Researcher: A phenylalanine on one of the target's helices lies among several of the binder's side chains. The target is a TPR repeat-containing protein from Planctomycetota, possibly a single domain of it.

Target sequence: MSRREKIEAMLVDDPTDTFLRYSLAMEFRSEGNSEQSLEKLGELTRDKEPYVPAFFMAGQQLVELGRVDEARGMLRDGIEEARRQGNSHAAAEMSELLASLGSLGEGSDADEDDDL

Starting minibinder: MSSAAAVSARERKQLERFVEVVRDILEESARNGDDPEDIERVKSEIEELRIPFMFQPTLAKIVAEFVEEEIEEALKRR

The predicted pose of the binder on its target:
Amino acid sequence: MSRREKIEAMLVDDPTDTFLRYSLAMEFRSEGNSEQSLEKLGELTRDKEPYVPAFFMAGQQLVELGRVDEARGMLRDGIEEARRQGNSHAAAEMSELLASLGSLGEGSDADEDDDL
Amino acid sequence: MSSAAAVSARERKQLERFVEVVRDILEESARNGDDPEDIERVKSEIEELRIPFMFQPTLAKIVAEFVEEEIEEALKRR
């Protein structure tokens, strides 16, 4: 039985457990299935009480995939949500990651035409 | 640690799930033998699972110390 199957079995008993849902997304990532991972993380960002770590990890994965504009959007949304939840530490961590992306892609992109 | 007194019931449940998953990762890795690439994969997977706790200052140190000890013990058995 794979670890993903074990986590899925735990979720049958507790389908709303946010850490298990997050763990499942990380198992998809470790299997090289980035799209399923991002889908699961996206669900966590849209929960009634959004799961702030999901914004960070989705942003990081999008950077790894070269989808930097999407990563910026995810991180901006995560920062706003972290502040709304009163988690200034998480907002600061995501702001640092977001700033590092500005350094990397600012003014030298081949992909953007009108995104200034 | 006084941080245990500050930890909510929800946070305790998340810690218990984290501990369970980390130990399962390490036990499965031990059954797969002494592959150096497997060790690095395991460390990377545990670090990704730790991210939520890095955003929770009351838990961050507890989790970091747990992870360090568990990996260290797992490596001694290899």
């Amino acid at each position: 039985m794979s670890r993903r199957e074990k986590i899925e079995a735990m979720l049958v008993d507790d389908p709303t457990d946010t850490f298990l849902r997050y763990s499942l997304a990380m198992e998809f990532r470790s299997e090289g299935n980035s799209e399923q991972s991002l889908e699961k993380l996206g669900e966590l960002t849209r929960d009634k009480e959004p799961y702030v770590p999901a914004f960070f990890m989705a942003g990081q994965q999008l950077v790894e995939l070269g989808r930097v504009d999407e990563a910026r959007g995810m991180l901006r949304d995560g920062i706003e949500e972290a502040r709304r939840q009163g988690n200034s530490h998480a907002a600061a961590e995501m702001s640092e990651l977001l700033a590092s992306l500005g350094s990397l892609g600012e003014g030298s992109d081949a992909d953007e035409d009108d995104d200034l | 640690m006084s941080s245990a007194a500050a930890v909510s019931a929800r946070e305790r449940k998340q810690l218990e799930r984290f501990v369970e998953v980390v130990r399962d990762i390490l036990e499965e890795s031990a059954r797969n033998g002494d592959d150096p690439e497997d060790i690095e994969r395991v460390k990377s997977e545990i670090e990704e699972l730790r991210i939520p706790f890095m955003f929770q200052p009351t838990l961050a140190k507890i989790v970091a110390e747990f992870v360090e000890e568990e990996i260290e013990e797992a490596l001694k058995r290899r």

Modeller: That is target F19, which faces both of the binder's interface helices. Every structure and binding outcome here is a prediction, with nothing measured.

Researcher: The first trial is F18V, in binder helix 1, where the phenylalanine rests against target F19.

Modeller: It scores below the starting design. Valine still touches F19, but probably covers less of the ring.

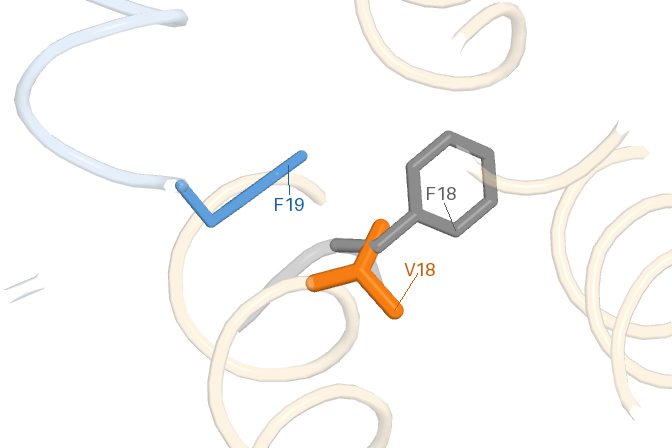
F18V beside target F19, with the old side chain gray, the new one orange and the target blue. Each close-up shows one of several predicted models, with close polar atoms joined by dashes; a bond that most other predictions lack is treated as absent in the text.

Researcher: What about E48Q, L49M, P52W and F55Q? In helix 2, E48 pairs with target R29, L49 meets M26, and P52 sits among F19, Y22, Y51 and P53. Loop residue F55 lies against target P53 and F56.

Modeller: Predicted affinity falls sharply, and no reliable binding pose emerges. Crowding by tryptophan or loss of the loop's ring could contribute, but the substitutions can't be separated.

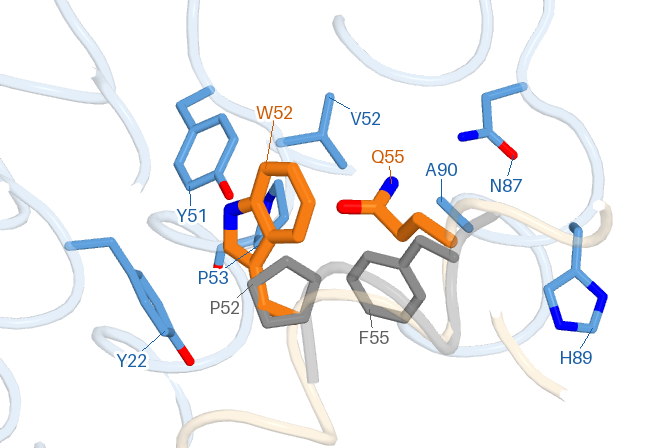
F55Q and P52W, laid onto the earlier pose, near target Y22, Y51, P53 and A90.

Researcher: And I51D? This helix 2 isoleucine contacts target F56 and M57.

Modeller: That ranks lower. Aspartate makes no lasting contact, presumably because a charge suits this greasy patch poorly.

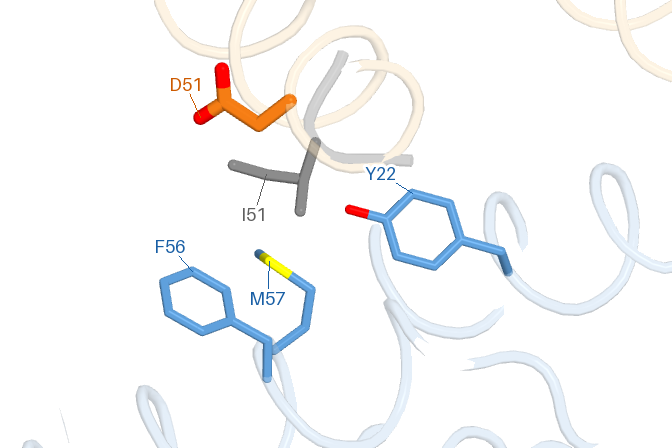
I51D with target Y22, F56 and M57.

Researcher: Take F55W. The phenylalanine touches target V52, P53, F56, A90 and E93, with a backbone hydrogen bond to N87.

Modeller: Predicted affinity rises, and this becomes the parent sequence. Tryptophan gives up E93 and N87 but keeps the rest and reaches target H89. Its broader ring likely fills the site better.

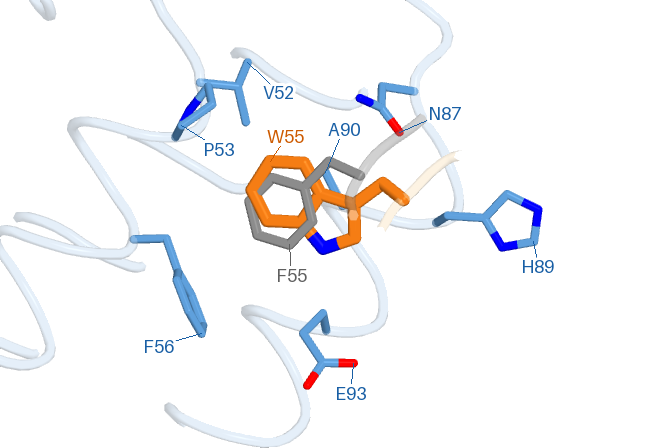
F55W among target V52, P53, F56, H89 and A90.

Researcher: K43E reverses a helix 2 charge that has no stable partner on the target.

Modeller: It ranks level with the parent sequence, which stays. Glutamate finds no partner either, so this charge seems unimportant.

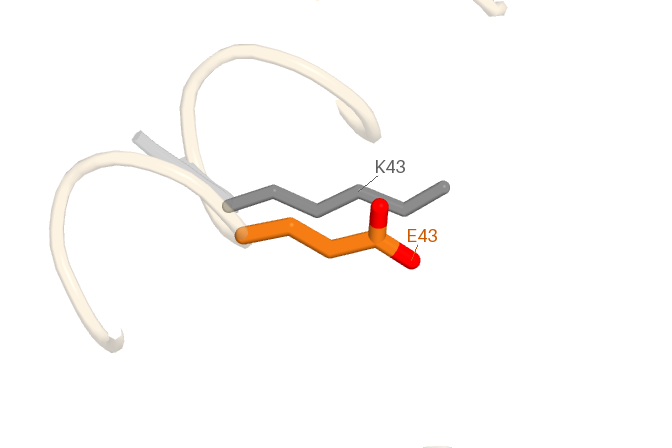
K43E, with no target residue near enough to draw.

Researcher: How about R17I, F18W, V21F and I51Y? R17 forms salt bridges with target D14 and D17, F18 meets F19, V21 grazes M10, L20 and S23, and I51 touches P53 and F56.

Modeller: The set scores below the parent sequence. Binder F21 reaches target R3, I7 and F19, and binder Y51 hydrogen-bonds to E93. Isoleucine loses the salt bridges, though binder R10 picks them up. Added bulk may fit poorly, but no single cause stands out.

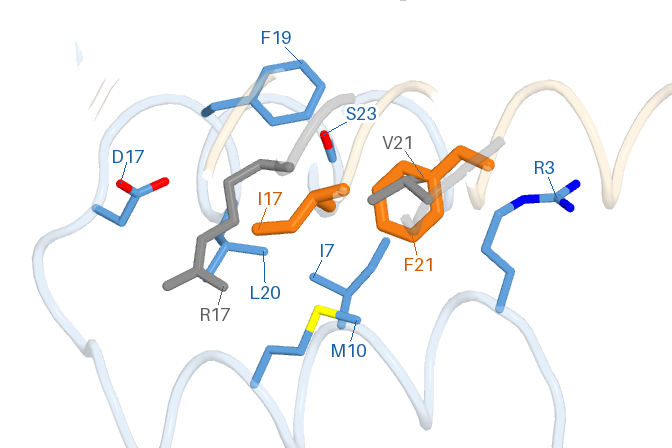
R17I and V21F near target I7, M10, D17, F19 and L20.

Researcher: F18Q puts an amide where the ring meets target F19.

Modeller: Predicted affinity falls steeply. The contact persists, so the size of the drop is unexplained, though a polar group may be costly in a hydrophobic spot.

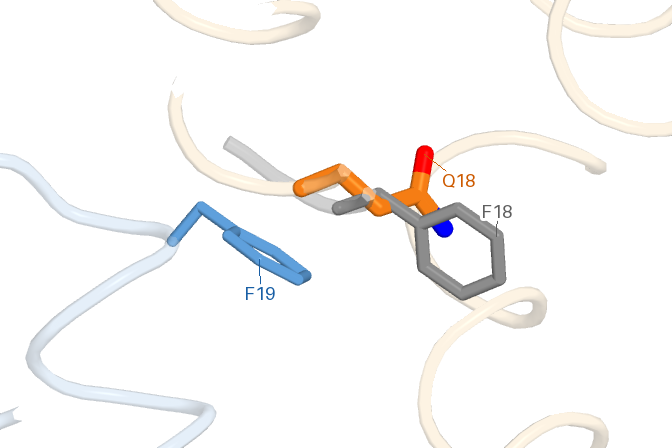
F18Q next to target F19.

Researcher: Consider F18I, E48D, P52F and W55Y. F18 and P52 both touch target F19, E48 spans M26, R29 and M57, and W55 covers the patch from V52 to A90.

Modeller: This ranks much lower. Aspartate keeps the R29 salt bridge but misses M57, binder F52 loses target P53, and tyrosine holds only P53 and A90. Thinner packing is a plausible shared cause.

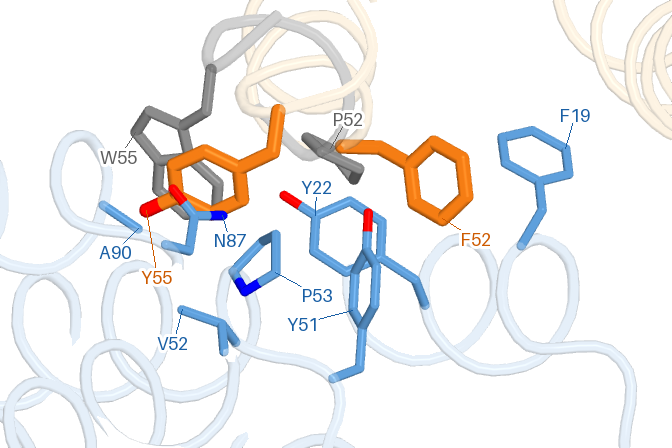
W55Y and P52F with target F19, Y22, Y51, P53 and A90.

Researcher: F18Y just adds a hydroxyl to the ring facing target F19.

Modeller: It scores below the parent sequence. Tyrosine keeps that contact, while binder E48 packs less against target M26 and R29. The hydroxyl may be awkward to accommodate.

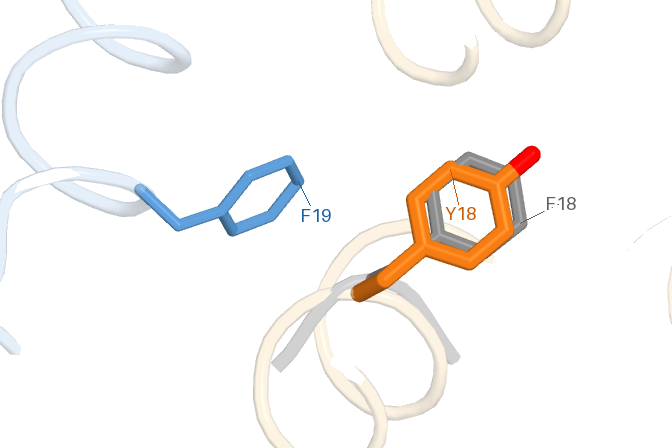
F18Y alongside target F19.

Researcher: What of F18L, D24E, E48L and F53I? Both phenylalanines touch target F19, D24 lies against K6, and E48 pairs with R29.

Modeller: Predicted affinity falls a long way. Binder E24 gains a salt bridge to K6, but L48 cannot form one with R29, and I53 lets go of F19. Those losses may outweigh the gain.

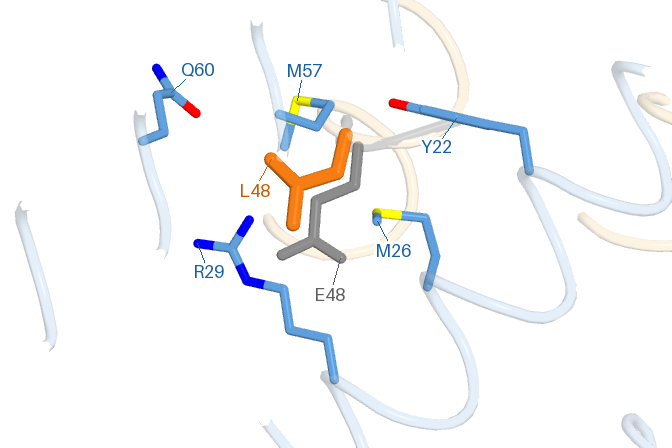
E48L with target Y22, M26, R29 and M57.

Researcher: R31P replaces a helix 1 arginine close to the similarly charged target K6.

Modeller: The variant ranks lower. The repulsion goes, but proline contacts nothing on the target and probably disturbs the helix.

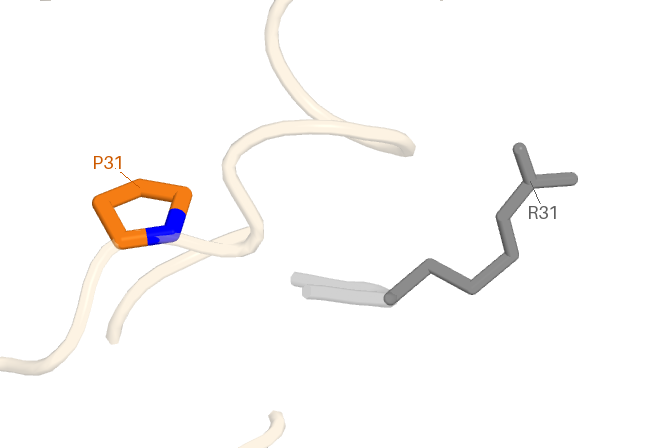
R31P, with the old binder laid onto the new pose and no target residue in range.

Researcher: And E20M, where the helix 1 glutamate only brushes target M10?

Modeller: Predicted affinity is essentially unchanged, so the parent sequence stands. Methionine settles against M10, but this contact apparently adds little.

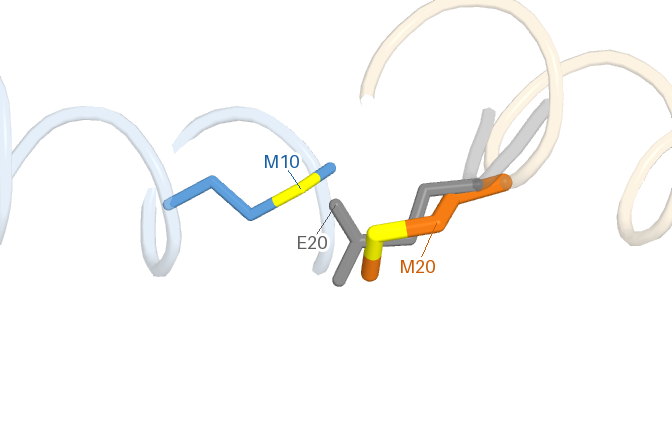
E20M beside target M10.

Researcher: Q14Y changes a helix 1 glutamine that leans on target F19.

Modeller: It scores below the parent sequence. Tyrosine touches target T18 and Y51 instead, and binder E48 loses M26 and M57. The larger ring may nudge the binder out of position.

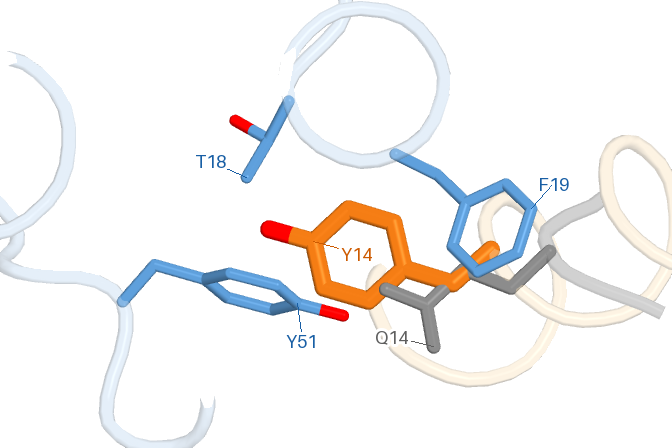
Q14Y with target T18, F19 and Y51.

Researcher: Take E28Q, E48V, I51G and P52I. The glutamates pair with target R3 and R29 respectively, while I51 and P52 both contact P53.

Modeller: That ranks far lower, with no trustworthy pose. Removing those charges while reshaping helix 2's hydrophobic face is probably too much at once.

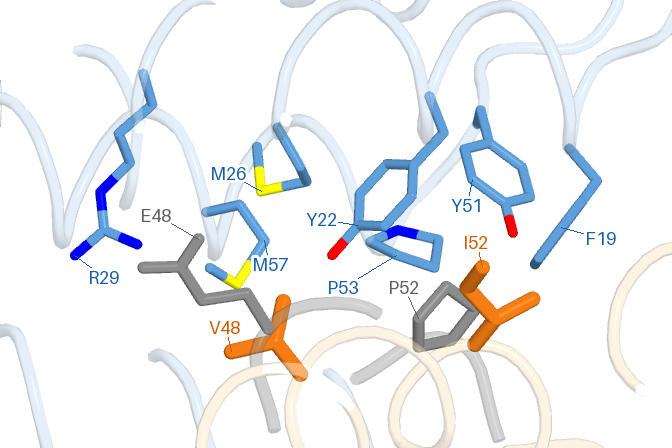
P52I and E48V near target F19, Y22, M26, R29 and P53.

Researcher: Then E28D, R31Y, E48Y and L49A? E28 pairs with target R3, R31 is near K6, E48 pairs with R29, and L49 touches S23 and M26.

Modeller: Predicted affinity falls. Binder D28 keeps its salt bridge and Y31 makes no stable contact. Y48 offers target R29 only a hydrogen bond and packing, and A49 merely skims F19. The helix 2 losses are the likelier cause.

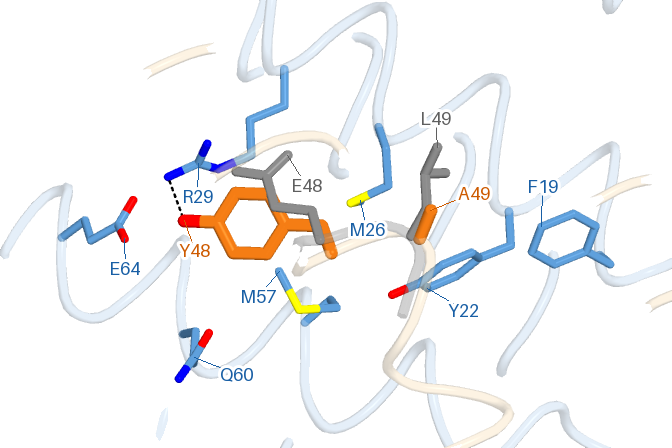
E48Y and L49A with target F19, Y22, M26, R29 and M57.

Researcher: What about F18L, D24Y, L49T and P52F? F18 and P52 contact target F19, D24 contacts K6, and L49 contacts S23 and M26.

Modeller: It scores well below the parent sequence, and the pose is too uncertain to read. Each trial replacing P52 so far fares this badly, suggesting a tight site, though none changes it alone.

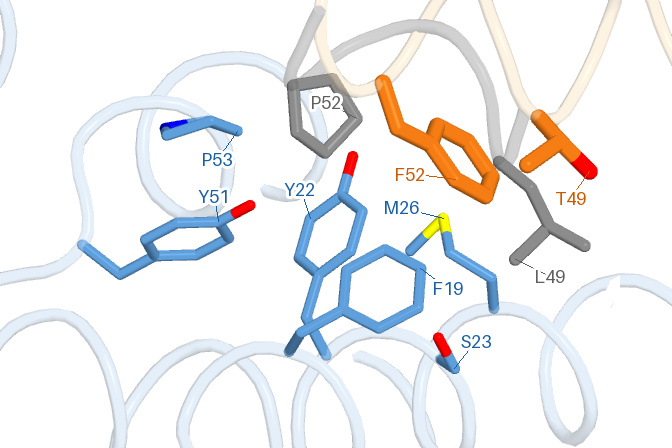
P52F and L49T near target F19, Y22, S23, M26 and Y51.

Researcher: R17K, F18Y, L49M and I51L all look conservative. R17 bridges target D14 and D17, F18 meets F19, L49 meets S23 and M26, and I51 meets P53 and F56.

Modeller: Together they rank much lower. Lysine keeps its salt bridge to D14 but not D17, methionine loses M26, and leucine trades P53 for M57. F18Y is unfavorable alone, and the others may compound it.

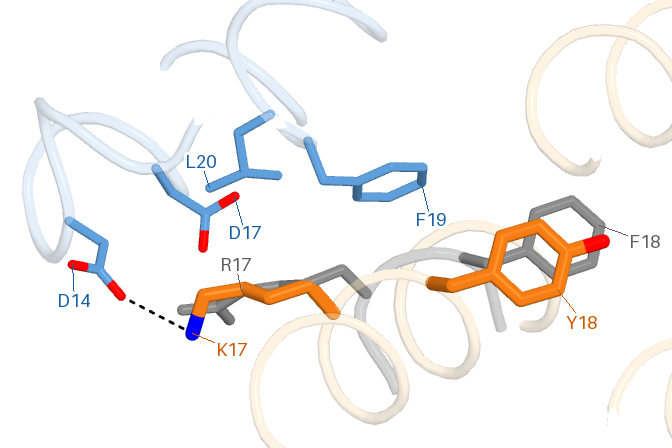
R17K and F18Y with target D14, D17, F19 and L20.

Researcher: And R17Y, F18A, V21L and I51V? R17, F18 and I51 start from those same contacts, and V21 is just within reach of target M10, L20 and S23.

Modeller: Predicted affinity rises, making this the parent sequence. Binder Y17 lies across target M10, D14, D17, F19 and L20 and hydrogen-bonds to D14, while binder R10 takes over the salt bridges. L21 reaches target I7, V51 touches F56 and M57, and A18 still meets F19. Tyrosine may compensate for the ring lost at 18, but no substitution can be credited individually.

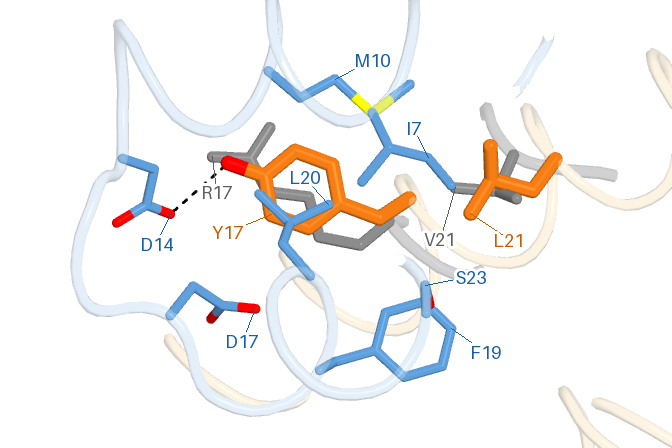
R17Y and V21L with target I7, M10, D14, D17, F19 and L20.

Researcher: Which design is best overall?

Modeller: That one, carrying R17Y, F18A, V21L, I51V and F55W. It ranks far higher than the start, with a confidently predicted interface.

Final sequence: MSSAAAVSARERKQLEYAVELVRDILEESARNGDDPEDIERVKSEIEELRVPFMWQPTLAKIVAEFVEEEIEEALKRR

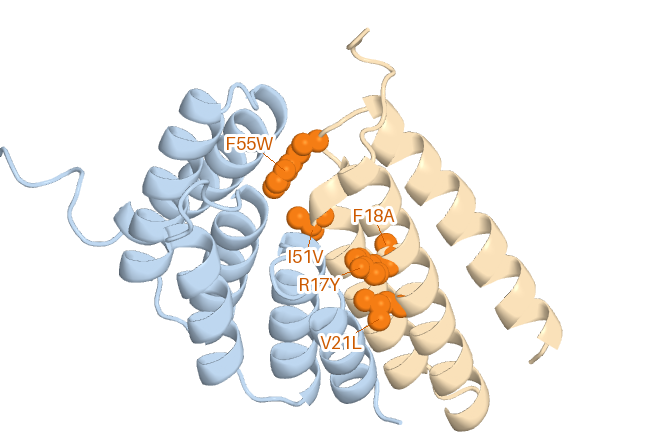
The final complex, with the target pale blue, the binder pale orange and side chains that differ from the start as orange spheres.

Researcher: So what does this target want from a binder?

Modeller: The predictions favor hydrophobic cover around target F19, bordered by charge pairs. The clearest gain is tryptophan at binder 55, against target P53, F56, H89 and A90. Position 51 suits a nonpolar side chain such as isoleucine or valine. L49, P52 and F53 surround target F19 and seem worth keeping, though they are only changed in combinations.

On helix 1, the predictions favor Y17, A18 and L21 as a group, alongside Q14. Without that group, phenylalanine at 18 ranks higher than valine, tyrosine or glutamine. Around the edge, the best design pairs binder R10 with target D14 and D17, binder D24 and E28 with the basic R3 and K6 patch, and binder E48 with target R29. They disfavor polar groups at 18, aspartate at 51, tyrosine at 14, proline at 31 and, less certainly, bulk at 52.